Researcher: The starting design is an 88-residue minibinder against an ABM domain-containing protein from Rhodobacterales.

Target: MDTQMICHFEVTNFDDWQTAFNADEESRRDAGLSVLQIWRDADSTTHAFALLNVNDRKRADAWITRSNALSSDDASTVTSASHYFIKTA

Starting design: SSKQEKKEKAFFKELKKDANILFDKVEEELENDDVDDIEKELSEFEKKYKSYKGLSPKTKKRASRLLKKIRKVMESELKEYEEKKANQ

The two are predicted to dock like this:
């Protein structure tokens, strides 16, 4: 059964966010997460979207909690994050 | 001012990088039931970033809040581990 996760990030600057997001790739892999697609908003520079494959739901939940804690400071590239676990309908 | 801004950006970048290393290390320790050093490792991480020199008072306060959130995450993971072990 394939579970995926859709992420929506409000960001200060998309390119800065993408650099920071890509730098976290090893931690995501250790959490059973792999990026399938990244989008930016067509009309703004302050939104990013990502689709990830989820191989370990508990590790993904932990990664979300850790990621939210790390993005809570004023210097963070992420001002808000939403994560949605999804399956094929 | 630009020099100070670069220094403080680098500080948070390094803090977050080390936090992720700590998270990965602690996850491995929890999986191996090797939990005796976790509090020491967390405390050493906190001391390193609380004692960082040359930060504005505003940045020191914000770093302290981030460190507290990291500690809460680690304590939640330890609590979950302890509950899992109690149910075995």
């Amino acid at each position: 059964m394939d579970t995926q996760m859709i992420c929506h990030f409000e960001v200060t600057n998309f390119d800065d966010w993408q650099t920071a997001f890509n730098a976290d790739e090893e931690s995501r892999r250790d959490a059973g997460l792999s990026v399938l697609q990244i989008w930016r908003d067509a009309d703004s520079t302050t939104h990013a979207f990502a689709l990830l494959n989820v191989n370990d739901r508990k590790r993904a939940d932990a990664w979300i909690t850790r990621s939210n804690a790390l993005s809570s400071d004023d210097a963070s590239t992420v001002t808000s994050a939403s994560h949605y676990f999804i399956k094929t309908a | 001012s630009s020099k100070q801004e670069k220094k403080e950006k680098a500080f948070f970048k390094e803090l977050k990088k080390d936090a992720n290393i700590l998270f990965d290390k602690v996850e491995e320790e929890l999986e191996n039931d090797d939990v005796d050093d976790i509090e020491k490792e967390l405390s050493e991480f906190e001391k390193k970033y609380k004692s960082y020199k040359g930060l504005s008072p505003k940045t020191k306060k914000r770093a302290s809040r981030l460190l507290k959130k990291i500690r809460k995450v680690m304590e939640s993971e330890l609590k979950e581990y302890e509950e899992k072990k109690a149910n075995q």

How does it sit?

Modeller: All structures and outcomes here are computed, not measured. Binder helices 1 and 3 meet the target, with F23, L66 and I70 gathered around target L70. On one side, binder K16 and R62 pair with target loop residues D73 and D74. On the other, binder E27, E31 and E77 engage target arginines R59 and R66.

Researcher: The first trial is F12V, E27N and E77R. F12 has no steady contact, E27 pairs with target R59 and R66, and E77 with R66. I'm worried this might wreck binding. Should I be?

Modeller: Yes, binding is predicted to worsen sharply, with no reliable pose. Losing both acids and putting a positive charge near target R66 probably spoils the charge match.

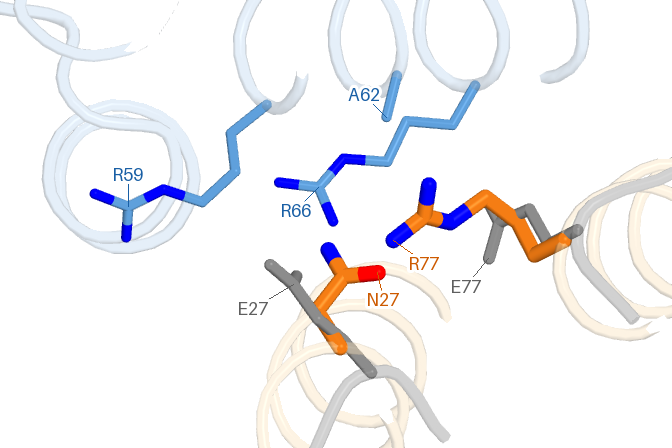
E27N and E77R by target R59 and R66, with old side chains gray, new ones orange and target residues blue. Throughout, dashed lines are the polar contacts of just the one model drawn; the description keeps to bonds found in a majority of the models.

Researcher: Is binding preserved with A19R, E31D and K69E? A19 grazes target L70, E31 pairs with target R59, and K69 hydrogen-bonds to target S72.

Modeller: No, predicted binding falls steeply, and no clear placement emerges. Arginine may crowd target L70, aspartate has less reach, and K69E reverses a charge near the acidic loop.

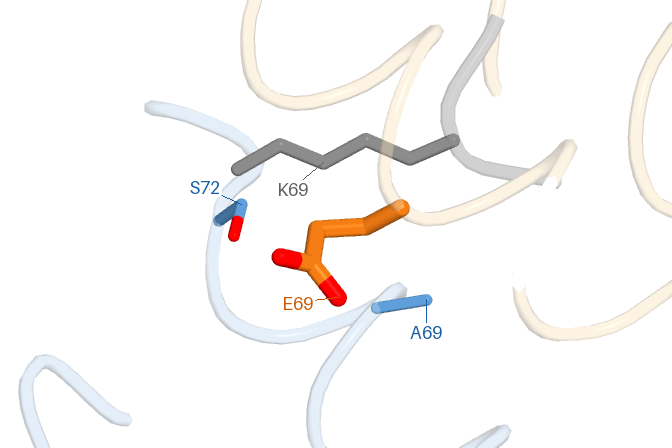
K69E with target A69 and S72.

Researcher: Rate N20Q, D24N and E77D for affinity. N20 brushes target D24, S27 and L70, binder D24 sits near the like-charged target D30, and E77 pairs with target R66.

Modeller: Negative, the prediction says. Q20 hydrogen-bonds to target D24 and leans on target L70, but N24 makes only glancing contacts and D77 loses the salt bridge. The shorter acid's lost reach may outweigh the gain.

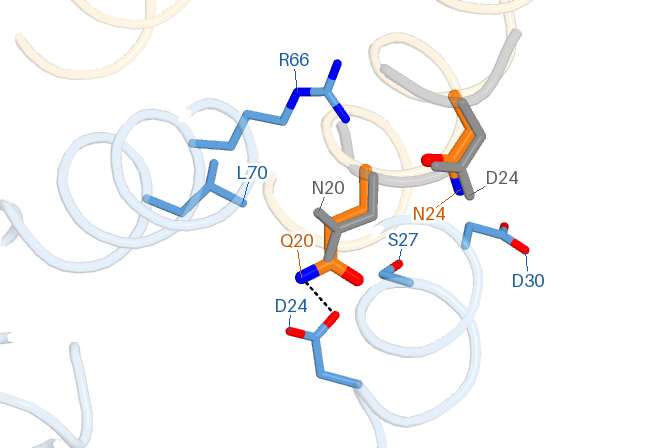
N20Q and D24N with target D24, S27, D30 and L70.

Researcher: Should I worry about F12H, K16D, E31Y and K69Y? F12 has no steady partner. K16 pairs with target D73 and hydrogen-bonds to target L70's backbone, while E31 and K69 meet target R59 and S72.

Modeller: Yes, the modelled result is far worse, without a trustworthy pose. K16D would set acid against acid, and E31Y removes another charge pair.

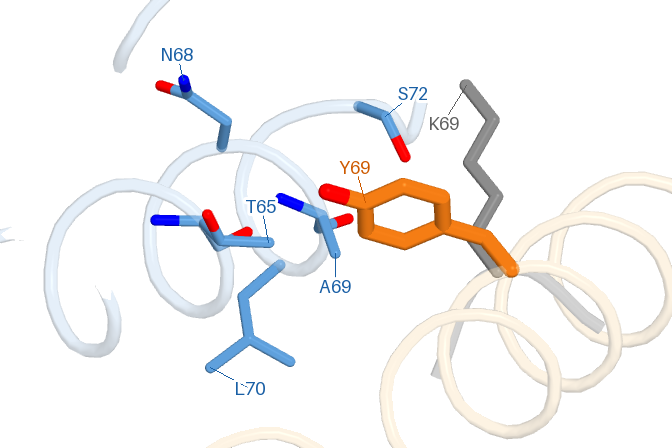
K69Y, laid onto the earlier design's pose, near target A69 and S72.

Researcher: Does binding survive K16M, R62N and K69Y? The original residues hold target L70 and D73, D74, and S72, respectively.

Modeller: No, it is expected to drop heavily, and the binder finds no settled position. All three positive charges go, probably leaving the acidic loop without partners.

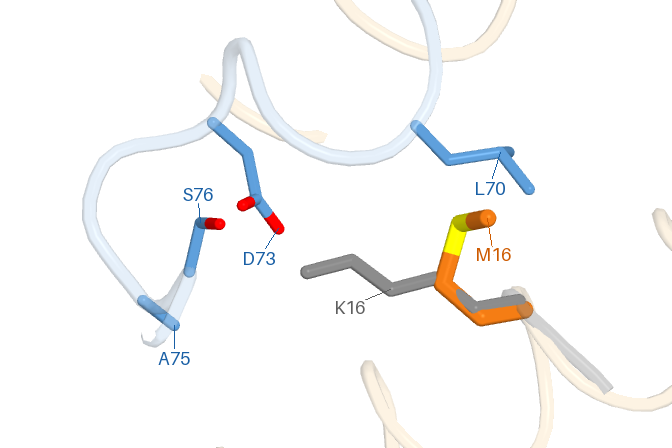
K16M, overlaid on the earlier pose, near target L70 and D73.

Researcher: Are F12R, K16A and R62I positive, negative or null? F12 lacks a steady contact, while K16 and R62 pair with target D73 and D74.

Modeller: Strongly negative in the prediction, with no dependable pose. Alanine and isoleucine cannot form salt bridges, and an arginine at 12 apparently cannot make up for that.

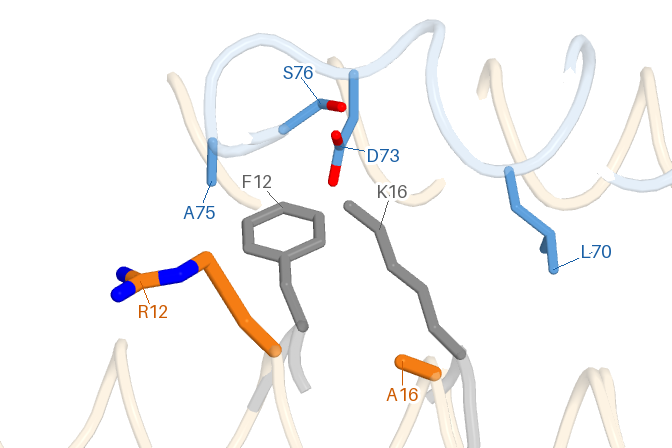
K16A and F12R, overlaid on the earlier pose, near target L70 and D73.

Researcher: Could D24L, E31Q and I70L wreck binding? D24 is near target D30, E31 pairs with target R59, and I70 rests against target L70.

Modeller: Yes, predicted binding is much poorer and the placement uncertain. Any relief of repulsion at 24 may be outweighed by neutralizing E31 or reshaping the hydrophobic contact at 70.

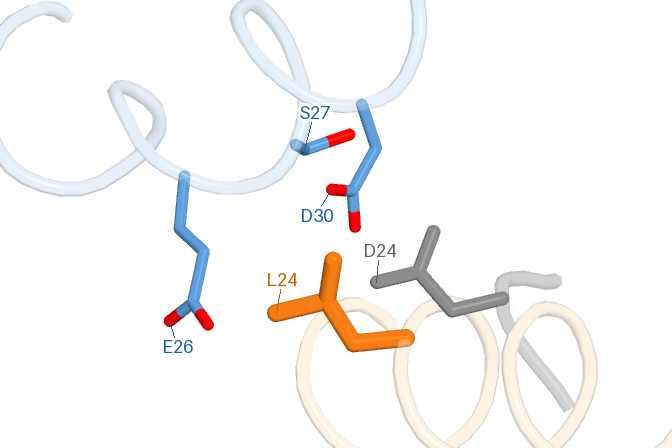
D24L with target E26, S27 and D30.

Researcher: Is binding retained with F12Y, K16F and F23M? F12 has no steady partner, K16 holds target L70 and D73, and F23 lies against target R66 and L70.

Modeller: No, it is predicted to be greatly reduced, with no convincing arrangement. Phenylalanine cannot supply lysine's charge or hydrogen bond, and flexible methionine may replace a flat ring poorly.

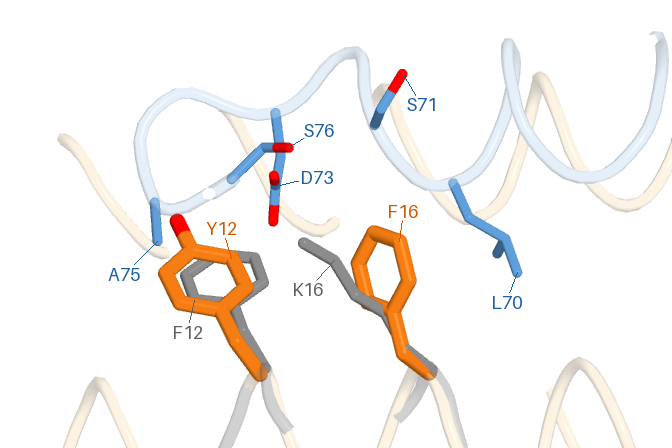
K16F and F12Y, overlaid on the earlier pose, near target L70 and D73.

Researcher: How do you rate F12K, F23Y and R62H? F12 makes no lasting contact, F23 covers target R66 and L70, and R62 pairs with target D74.

Modeller: Very negative, computationally, and the pose is unresolved. Histidine is shorter than arginine and mostly neutral, and tyrosine's hydroxyl may suit the hydrophobic patch badly.

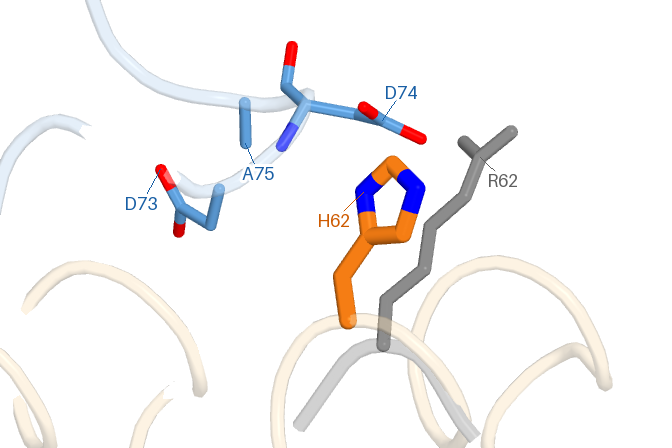
R62H, overlaid on the earlier pose, near target D73 and D74.

Researcher: Should R62H, K69R and E77L concern me? The original residues meet target D74, S72 and R66, respectively.

Modeller: Yes, binding is expected to suffer badly, with no firm placement. K69R keeps its charge, but the other mutations probably cost salt bridges on both sides of the interface.

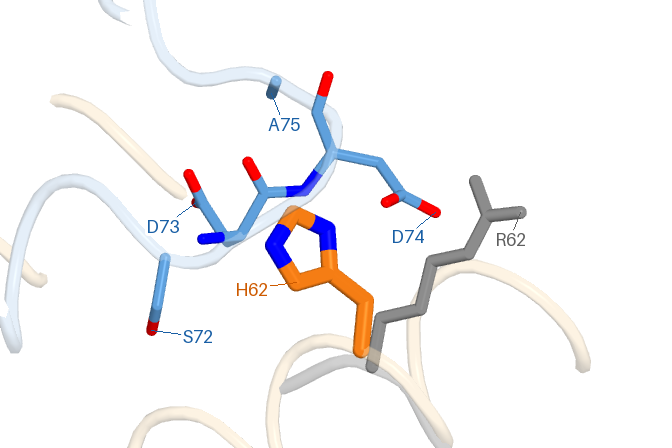
R62H, overlaid on the earlier pose, near target S72, D73 and D74.

Researcher: Is binding preserved with I21K, E27D and S64K? I21 and S64 have no steady contacts, and E27 pairs with target R59 and R66.

Modeller: Preserved and improved, by the prediction, so this becomes the running best. D27 keeps the salt bridge to target R66 but loses R59, and neither lysine finds a steady partner. The contacts don't explain the gain.

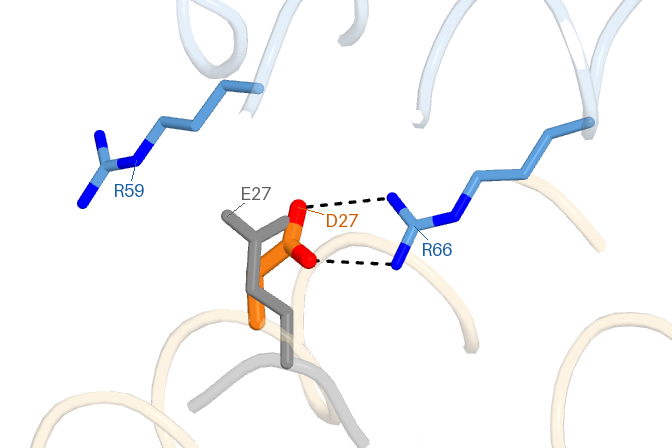
E27D with target R59 and R66.

Researcher: On that design, rate K16D, V73A and K84T. K16 holds target L70 and D73, V73 touches target T65, and K84 is near the like-charged target K58.

Modeller: Heavily negative in the model, with no credible pose. Charge reversal at 16 and a smaller side chain at 73 probably outweigh any relief at 84.

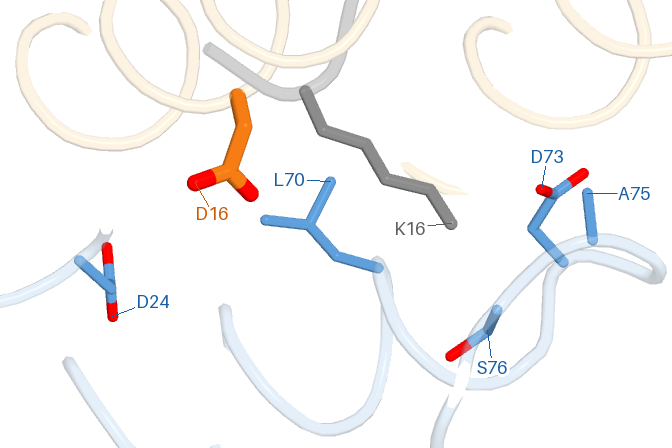
K16D with target L70 and D73.

Researcher: Are F23N, R62V and K84S cause for worry? F23 lies against target R66 and L70, R62 now pairs with target D73, and K84 is near target K58.

Modeller: Yes, predicted binding is far weaker, and no clear complex emerges. Losing both the aromatic ring and the arginine plausibly undermines the hydrophobic center and the hold on the loop.

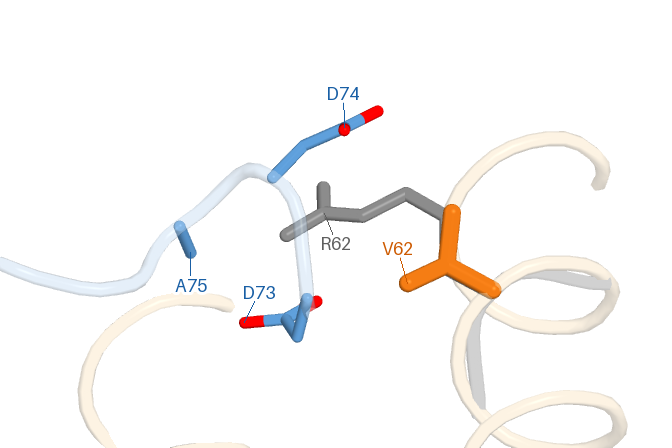
R62V, overlaid on the earlier pose, near target D73 and D74.

Researcher: Does binding hold up with E31A, L66D and E77L? The glutamates pair with target R59 and R66, and L66 nestles against target L70.

Modeller: No, the prediction is much worse and offers no reliable placement. Both glutamates' salt bridges are removed, and a charge pressed against leucine is likely costly.

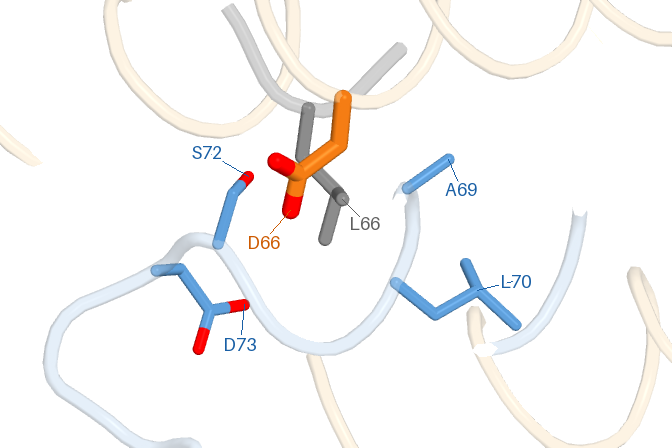
L66D with target L70 and D73.

Researcher: Rate P57K, R65K and K84E. P57 has no steady contact, R65 grazes target D74, and K84 faces target K58.

Modeller: Positive, the model suggests, and this is the new running best. E84 forms a salt bridge with target K58, while K57 and K65 have no steady contacts. Turning repulsion into attraction is a plausible reason, though removing proline may also help helix 3.

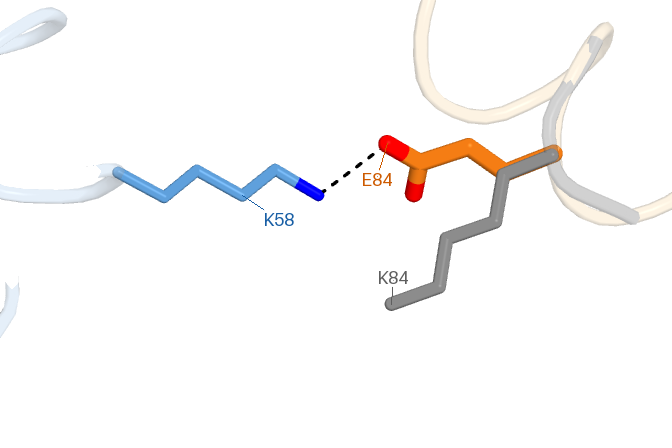
K84E with target K58.

Researcher: Might D24S, F45Y and S51N damage binding? D24 is now close to target E26 and D30. F45, in helix 2, and S51, in a loop, have no steady contacts.

Modeller: No, they should enhance predicted binding, and all three join the running best. S24 hydrogen-bonds to target D30, while Y45 and N51 still lack steady partners. That bond may help, since asparagine and leucine also removed the charge, yet appeared in poorer variants. Accompanying mutations blur the comparison.

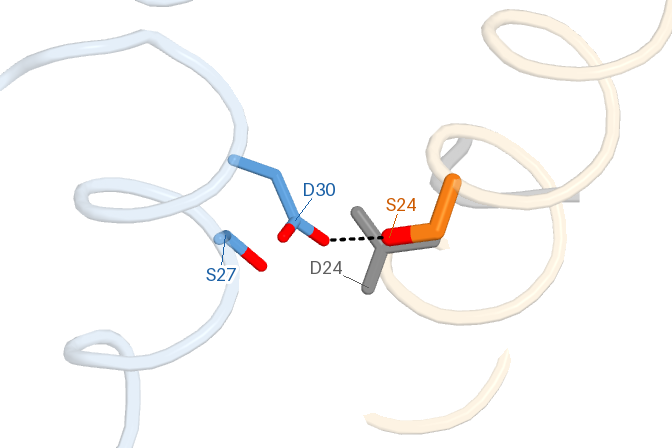
D24S with target S27 and D30.

Researcher: Is binding preserved with K9R, F12I, M74V and S76G? F12 now rests against target D73, M74 brushes target R66, and K9 and S76 have no steady contacts.

Modeller: Preserved and improved in the prediction, so these are kept. I12 only skims target D73, and the other three have no steady contacts. Binder K16 regains its salt bridge to target D73, and R62 pairs with target D74 and leans on D73. Binder N20 and K69 lose hydrogen bonds to target D24 and S72, and V73 loses contact with target R66. A better fit to the loop may explain the gain, but no single mutation can be credited.

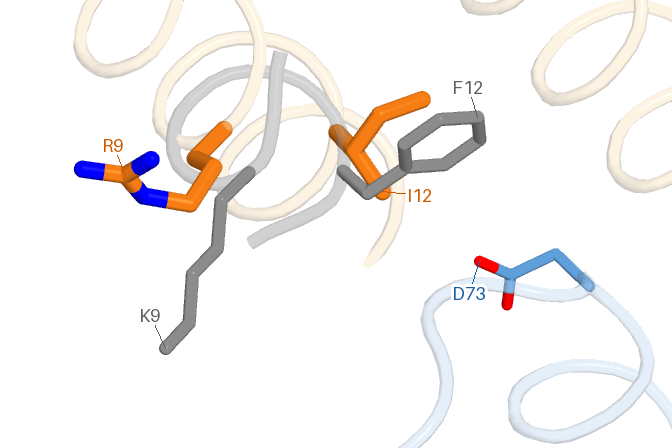
F12I and K9R with target D73.

Researcher: Which design is best overall?

Modeller: This last one, predicted to be far better than the start, with a confidently modelled interface.

Final design: SSKQEKKERAFIKELKKDANKLFSKVDEELENDDVDDIEKELSEYEKKYKNYKGLSKKTKKRAKKLLKKIRKVVEGELKEYEEEKANQ

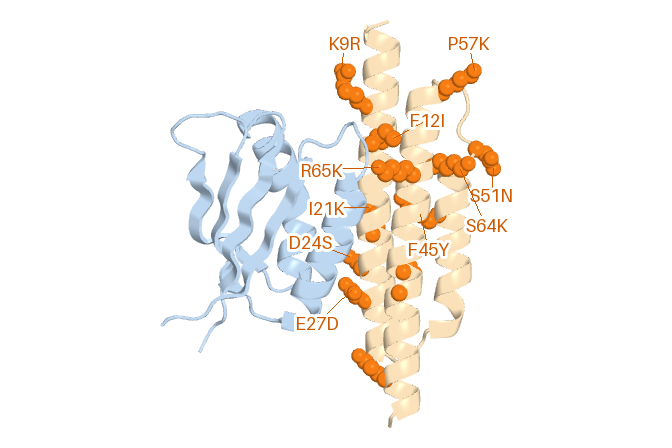
The final complex, target pale blue and binder pale orange, with side chains that differ from the start as orange spheres.

Researcher: What does this target want from a binder?

Modeller: The predictions favor a hydrophobic center with matched charges around it, though mutations always came in groups, so individual roles are inferred. Binder F23, L66 and I70 surround target L70, and V73 rests against target T65. Long, positive side chains at binder 16 and 62 suit target D73 and D74, while K65 and K69 lie against target S72.

Acids at binder 27, 31 and 77 suit target R59 and R66. Aspartate serves at 27, but 77 seems to need glutamate's reach. At the edges, the predictions favor glutamate at 84 opposite target K58 and serine at 24 opposite target D30. They argue against stripping or reversing the paired charges, and against putting polar groups into the patch around target L70.